The starting design is a nanobody modelled with its CDR3 loop lying along a strand of the target, a pyrroline-5-carboxylate reductase family protein from an unclassified Streptomyces. Every structure and outcome described here is a computational prediction, not a measurement.

Target sequence: MGVIALFGAGEMGEALLAGLVRSGHEPAGILVVEPRAEHAQRLREEYGITTAPARKAAEPAETVLIVVRPQDVPGLLAAIAPHLRPDCLLVSGRPASRRD

Starting nanobody: QVQLQESGGGLVQAGDSLRLSCTTSGSTFSINTMGWFRQAPGEEREFGASIFSDGTTYYADSVKGRFTISRDNAKNTVYLQMNSLKAEDTAVYYCAAAILRVIGLEEIYAYWGQGTQVTVSS

Modelled complex:
């Protein structure tokens, strides 16, 4: 699997990140967008992933996982859509399950 | 600039099949994803199925195996074949289109139909 860009590293985004790494995804191929420097540092140290600004994460991505709040999606798309690869796949990374 | 029109909704009994159609018109050259969403009364709209311009399809778990999305490019029409319908499938079904390749994420779909009601009675 190519580069994955993860937008939104709150509680749900971090749970998804942990699942990706545990399932065997190469951490070096996961770019996480997290503007809080201390949080970004912890994620890099704990998971071995790279953190990057939104545009830098979006440009190489073959898959973009969107875990931001619904109201934030339009602004994020405006910022990154011009920079996406033509074949980039966008997927909701929000927990779809409310089964608990 | 892109217009979507659903048809084929109605009242059916549990276990029945129903086929929805979505006809597109206007400037469709840049559309990479066609999808079906549904909204039950009082619920948030949820993803059902999508088909990309290359024919690849994706389905929500709740409908996988029962629903099939397909397209007929000559007729500018996307279909949703719904088999083994259940009462919980009762909803307004919306056809939607996106420029980007997207699974779910209704916020990315730029164009929407007005919806067609599907009611499944027991």
């Amino acid at each position: 699997m190519g580069v994955i860009a993860l937008f939104g590293a709150g509680e749900m985004g971090e749970a998804l990140l942990a699942g990706l790494v545990r399932s065997g995804h190469e951490p070096a191929g996961i770019l996480v967008v997290e503007p809080r420097a201390e949080h970004a540092q912890r994620l890099r140290e704990e998971y071995g992933i790279t953190t990057a600004p939104a545009r830098k994460a979006a440009e190489p991505a073959e898959t973009v996982l969107i875990v931001v709040r619904p109201q934030d999606v339009p602004g994020l798309l405006a910022a990154i859509a011009p920079h996406l690869r033509p074949d980039c796949l966008l997927v909701s990374g929000r927990p779809a399950s409310r089964r608990d | 600039q892109v217009q979507l029109q659903e048809s084929g909704g109605g009242l059916v009994q549990a276990g029945d099949s129903l086929r929805l159609s979505c006809t597109t018109s206007g400037s469709t050259f840049s559309i990479n994803t066609m999808g079906w969403f549904r909204q039950a009364p009082g619920e948030e709209r949820e993803f059902g199925a999508s088909i990309f311009s290359d024919g690849t399809t994706y389905y929500a778990d709740s409908v996988k195996g029962r629903f099939t999305i397909s397209r007929d490019n000559a007729k500018n029409t996307v279909y949703l074949q719904m088999n083994s319908l259940k009462a919980e499938d009762t909803a307004v079904y919306y056809c939607a289109a996106a420029i980007l390749r997207v699974i779910g994420l209704e916020e990315i779909y730029a164009y929407w139909g007005q919806g067609t009601q599907v009611t499944v009675s027991s």

Residues are numbered sequentially along each chain, not by an antibody scheme. Binder R101 and I103 form backbone hydrogen bonds with target L90 and rest against target L89, as does F52 from CDR2; R101 also touches target D87. Binder L100, V102 and I108 gather around target L90, with I108 also reaching target L77. Binder L105 lies against target I66, V91 and S92, and binder E107 against target P70 and V73.

Each round makes substitutions in the best design so far and is compared with it. All substitutions are in the binder, in CDR3 unless noted.

Q: How do L100K, R101N and I103P fare in round 1?

A: They are predicted to be severely damaging, and no reliable pose emerges. Proline lacks the amide hydrogen for backbone pairing with target L90, lysine brings charge beside that leucine, and asparagine shortens the reach toward target D87. Any of these could be responsible.

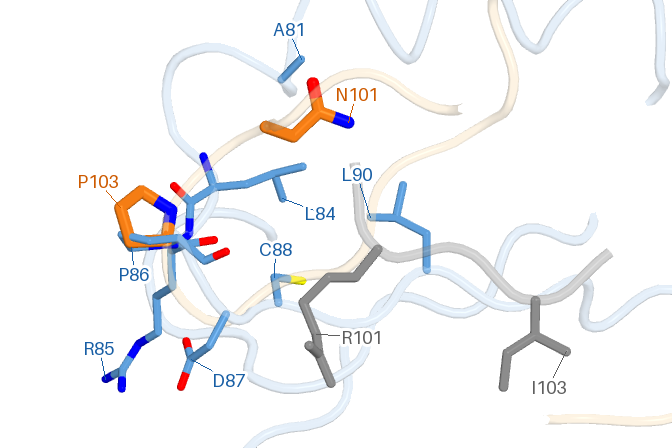
R101N and I103P, overlaid on the earlier pose near target D87, C88 and L90, with old side chains gray, new ones orange and target residues blue. These views use one predicted model apiece and draw its polar contacts as dashes; only those that persist from model to model count as bonds in the text.

Q: What does L105Q do in round 2?

A: It is predicted to be advantageous and is carried forward. The leucine lay against target I66, V91 and S92; the glutamine meets target R94 instead. The pose shifts, and binder I103 gains a backbone hydrogen bond with target S92, while binder V102 and I108 lose some packing. A polar side chain may suit this end of the strand and let the backbones pair further.

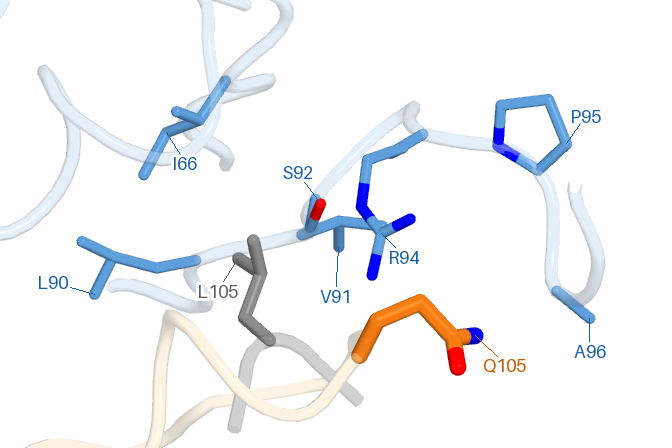
L105Q with target I66, V91, S92 and R94.

Q: Round 3 tries L100W, V102W and Q105I. What follows?

A: The prediction is severely damaging, with no dependable placement of the binder. L100 had fitted against target A81 and L90, and V102 only grazed target L90, so two tryptophans may be too bulky. Isoleucine also replaces the polar contact partner of target R94.

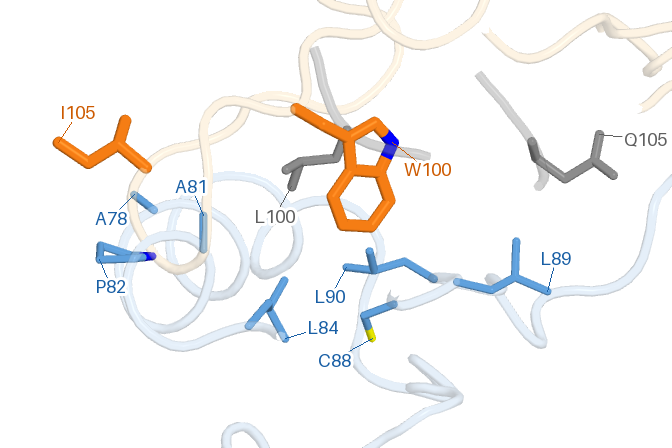
L100W and Q105I, overlaid on the earlier pose near target A81, L84 and L90.

Q: What is the effect of R101S in round 4?

A: This single substitution is predicted to be severely damaging, leaving the pose uncertain. The arginine lay against target D87 and paired its backbone with target L90. Serine could make the same backbone bond, which suggests that the long, positive side chain itself matters beside the acidic target residue.

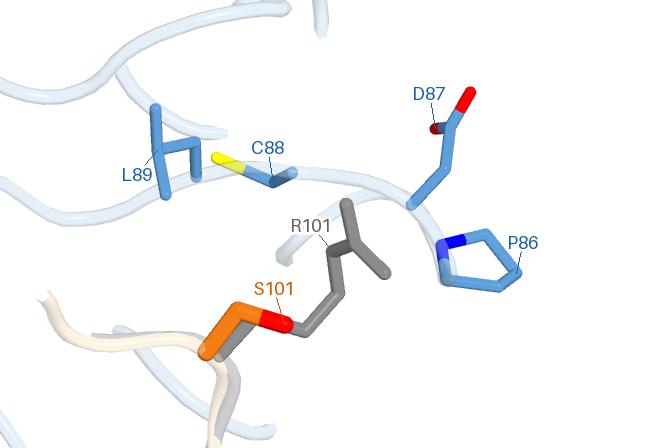
R101S, overlaid on the earlier pose near target D87, C88 and L89.

Q: How does round 5 turn out, with V102M, I103F and I108S?

A: Together they are predicted to be severely damaging, and no convincing complex forms. Serine gives up the nonpolar contact of I108 with target L90, while the other two add bulk along the paired strand. Their effects cannot be separated.

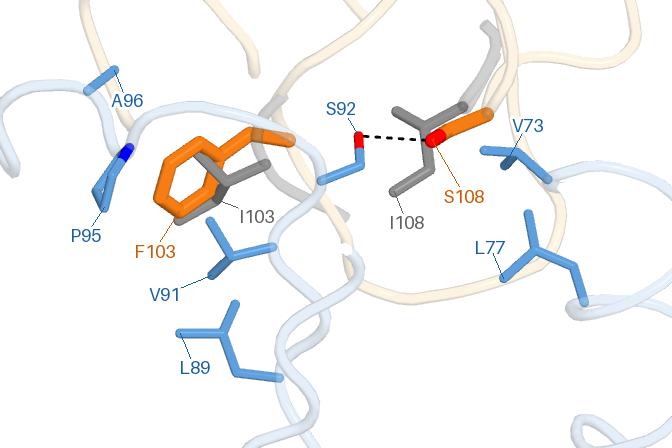
I103F and I108S with target L77, L89, V91 and S92.

Q: Round 6 combines F52I, in CDR2, with R101S and E107T. What is the result?

A: A severely damaging effect is predicted, again without a trustworthy pose. F52 had touched target L89, and E107 had formed a salt bridge with target R94. Since R101S alone had the same effect, little is learned about either.

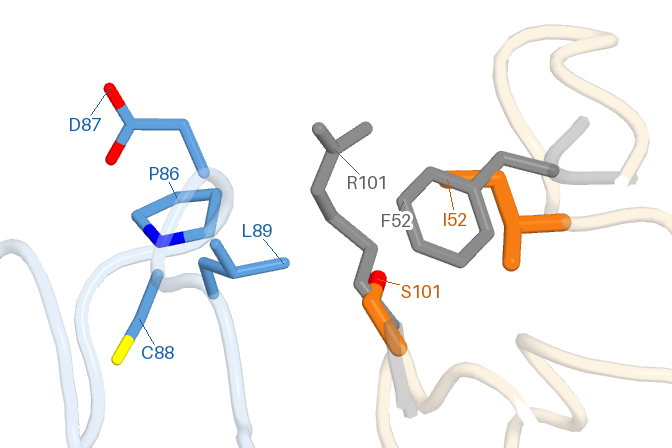
R101S and F52I with target D87, C88 and L89.

Q: What comes of L100V, Q105L and E107Q in round 7?

A: The set is predicted to be damaging. Valine keeps target L90 but loses target A81, and Q107 lacks the salt bridge to target R94. L105 returns to its original contacts, the pose shifts, and the backbone bond from binder I103 to target S92 disappears. That reversal fits round 2, though all three substitutions may contribute.

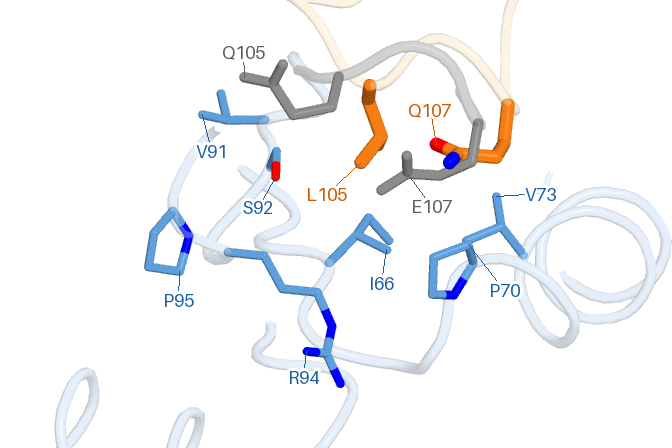
Q105L and E107Q with target I66, V73, S92 and R94.

Q: Round 8 introduces I99R, L100Y and A110P. How do they fare?

A: They are predicted to be advantageous, and all three are kept. Tyrosine retains the leucine's contacts with target A81 and L90, adds target L84, and hydrogen-bonds to the backbone of target A81. In the shifted pose, binder R101 bonds to the backbone of target D87. Positions 99 and 110 make no consistent contact before or after.

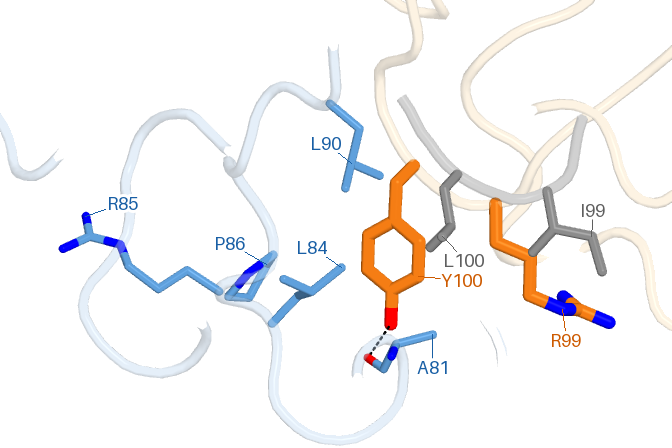
L100Y and I99R with target A81, L84 and L90.

Q: What happens with Y100L in round 9?

A: It is predicted to be tolerated, with essentially no change, and Y100 stays. Leucine still covers target L84 and L90, but the hydrogen bonds to target A81 and D87 are gone. Those bonds therefore seem dispensable. The gain in round 8 may owe more to I99R or A110P, perhaps through loop shape, though neither is tested alone.

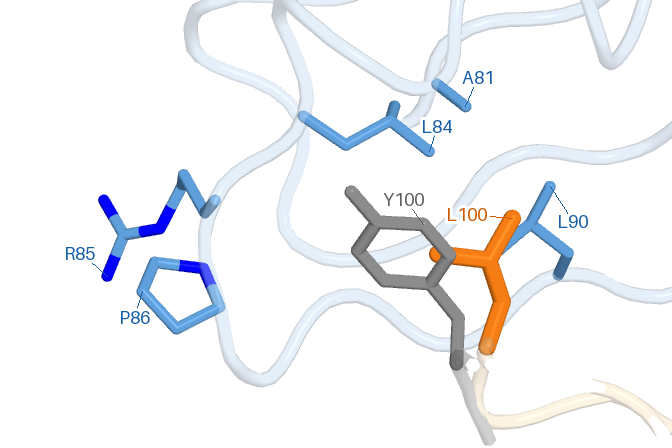
Y100L with target A81, L84 and L90.

Q: What does I103T do in round 10?

A: A damaging effect is predicted. Isoleucine lay against target L89 and V91, with backbone bonds to target L90 and S92; threonine loses those bonds and only brushes target L89. The pose shifts, and binder F52 also leaves target L89. A small polar side chain probably covers this nonpolar spot too poorly.

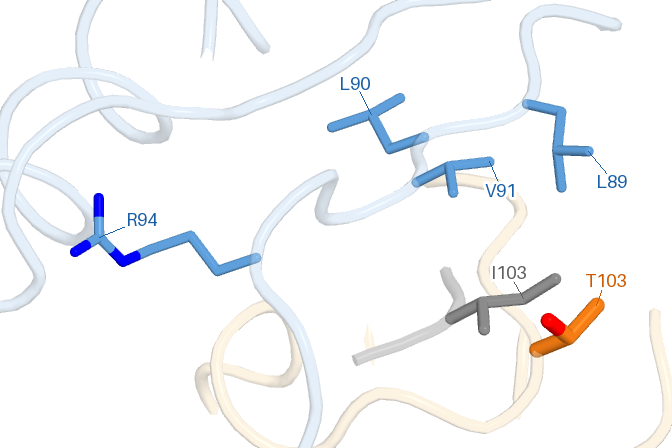
I103T with target L89, L90 and V91.

Q: How do R101K, I103Q and E107G fare in round 11?

A: They are predicted to be severely damaging. Yet lysine forms a salt bridge with target D87, and both K101 and Q103 keep their backbone pairing. Glutamine trades packing on target L89 and V91 for contacts with target A96, and glycine gives up most of the contact with target P70 and V73. The lost packing may matter, but the contacts do not fully explain so large a drop.

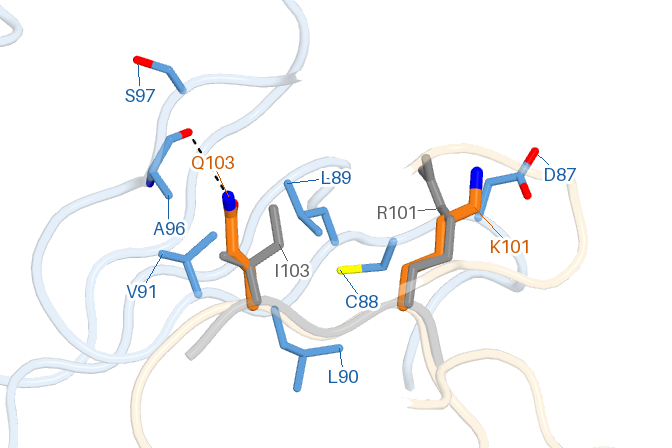
I103Q and R101K with target D87, L89, V91 and A96.

Q: What is the effect of I103Y in round 12?

A: The substitution is predicted to be advantageous and joins the best design so far. Tyrosine stays against target L89 but gives up target V91 and both backbone bonds. The binder resettles: N32 in CDR1 bonds to the backbone of target P86, framework E44 forms a salt bridge with target R98, and Q105 and E107 hydrogen-bond to target S92. Binder F52 leaves target L89. Threonine lost the same backbone bonds, so the difference may lie in the ring's better cover of target L89 and the new outlying contacts.

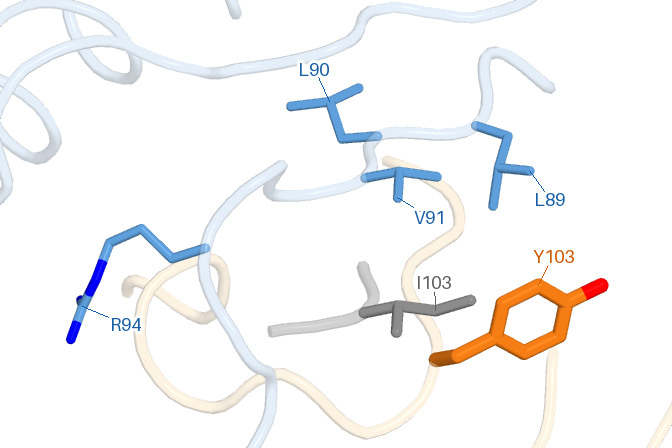
I103Y with target L89, L90 and V91.

Q: Round 13 tries Y100F, Q105D and E107D. What follows?

A: The combination is predicted to be damaging. Phenylalanine keeps target L84 and L90 and adds target A81, but both aspartates lose the hydrogen bonds to target S92, perhaps because they are too short. The pose shifts and binder N32 loses target P86, although binder Y103 gains backbone pairing.

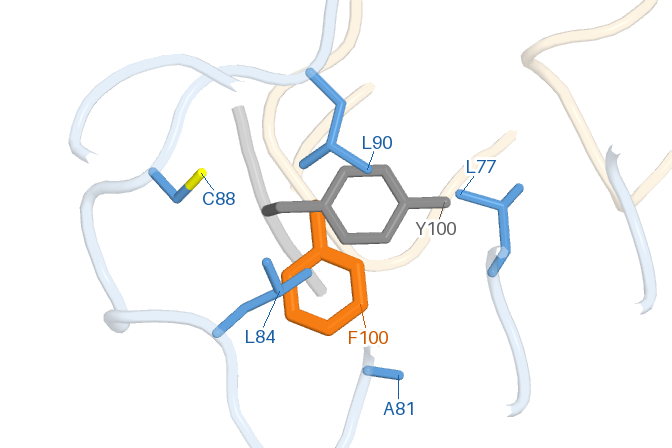
Y100F with target A81, L84 and L90.

Q: What does Q105V do in round 14?

A: It is predicted to be severely damaging. Valine bonds to target S92 through its backbone and lies against target G93 and R94, but cannot make the glutamine's side-chain hydrogen bond. In the shifted pose, binder Y103 pairs with the strand, while target P86, R98 and L84 lose their partners. Extra backbone pairing apparently does not make up for these losses.

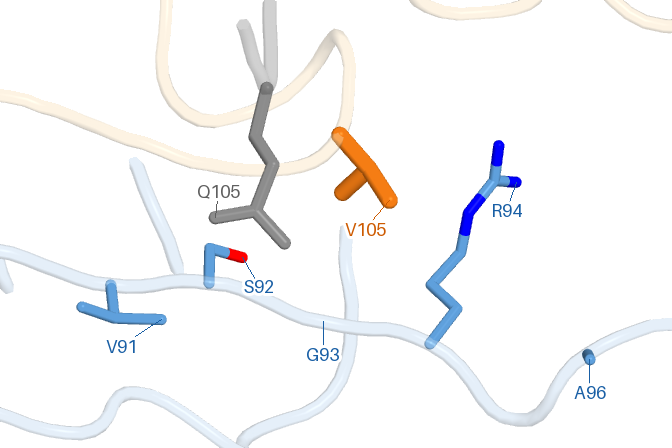
Q105V with target S92, G93 and R94.

Q: Round 15 combines N32L, in CDR1, with V102Y and E107V. What is the result?

A: The predicted effect is severely damaging, and the binder finds no clear position. Nonpolar side chains replace the hydrogen-bonding partners of target P86 and S92, and a large ring replaces a valine that only skimmed target L89 and L90. Each is a plausible cause.

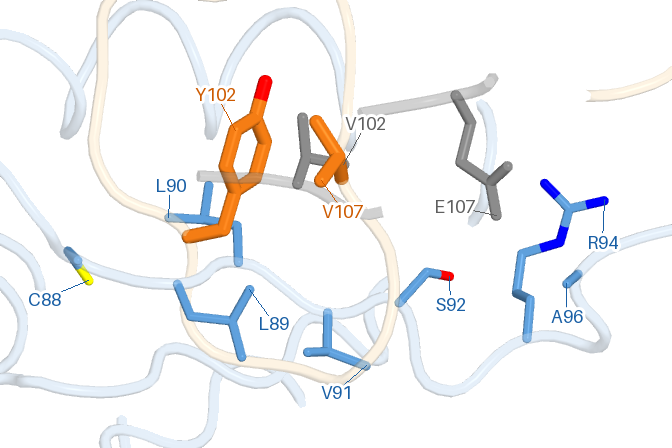
E107V and V102Y, overlaid on the earlier pose near target L89, L90 and S92.

Q: How do V102Y, Q105L and E107H fare in round 16?

A: These are predicted to be severely damaging, with no credible pose. Both side chains that hydrogen-bonded to target S92 are replaced, and the tyrosine may crowd the strand. No single substitution can be blamed.

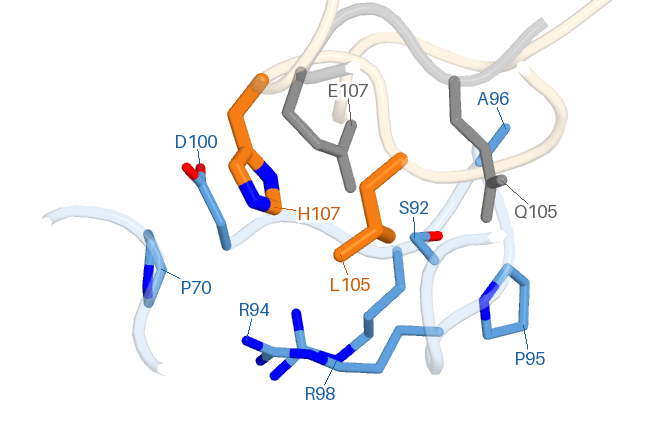
E107H and Q105L with target P70, S92 and R94.

Q: What comes of V102F, Q105Y and I108T in round 17?

A: A severely damaging result is predicted, and the placement is unresolved. Rings replace the compact V102 and the flexible Q105, while threonine offers less nonpolar surface than I108 gave target L90 and S92. Crowding and lost packing may both contribute.

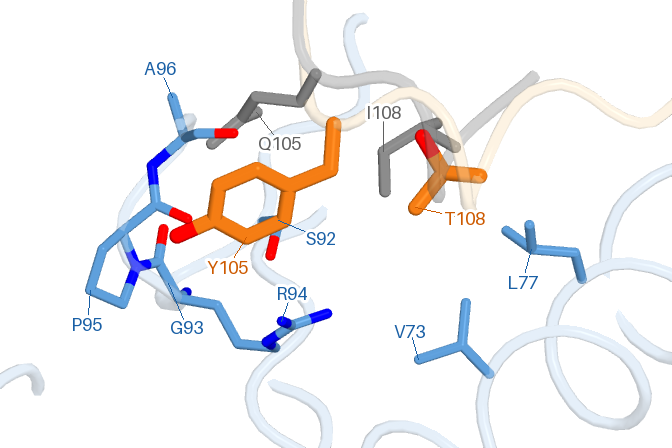
Q105Y and I108T, overlaid on the earlier pose near target L77, S92 and R94.

Q: What is the effect of I108V in round 18?

A: It is predicted to be damaging. Isoleucine lay against target L90 and S92, whereas valine touches target L77 instead, and the salt bridge from binder E44 to target R98 is lost. One extra carbon seems to help this side chain reach the strand.

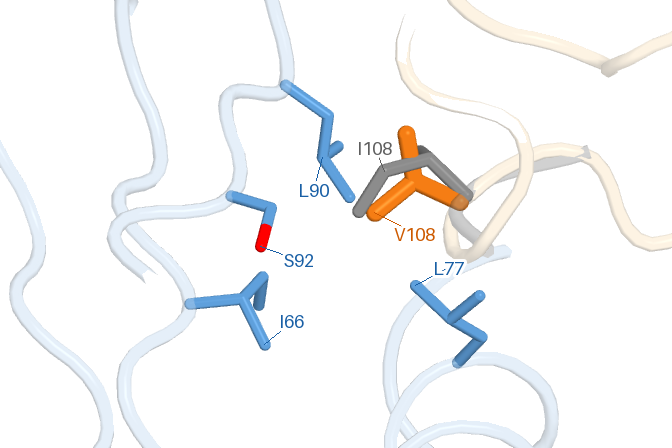
I108V with target L77, L90 and S92.

The best design overall comes from round 12 and carries I99R, L100Y, I103Y, L105Q and A110P. It is predicted to be far better than the start, with a confidently modelled interface.

Final nanobody: QVQLQESGGGLVQAGDSLRLSCTTSGSTFSINTMGWFRQAPGEEREFGASIFSDGTTYYADSVKGRFTISRDNAKNTVYLQMNSLKAEDTAVYYCAAARYRVYGQEEIYPYWGQGTQVTVSS

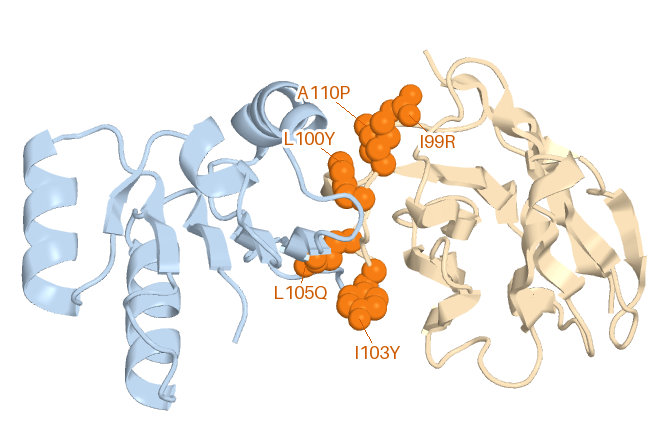
The whole final complex, with the target pale blue, the binder pale orange and side chains that differ from the start as orange spheres.

The predictions favor a CDR3 that follows the target from D87 to S92, covering its leucines and offering polar partners at either end. At binder position 101 they favor arginine, beside target D87 and backbone-paired with target C88 and L90. Position 100 takes tyrosine or leucine against target L84 and L90, position 103 does best with tyrosine against target L89, and position 108 prefers isoleucine against target L90 and S92. Binder Q105 and E107 supply hydrogen bonds to target S92, while binder N32 and E44 add outlying contacts with target P86 and R98.

The predictions argue against serine at binder position 101, threonine at 103, valine or leucine at 105, and shortening the side chain at 108. Larger residues at 102 also look risky, though they appear only alongside other substitutions. More backbone pairing does not by itself make a better predicted binder.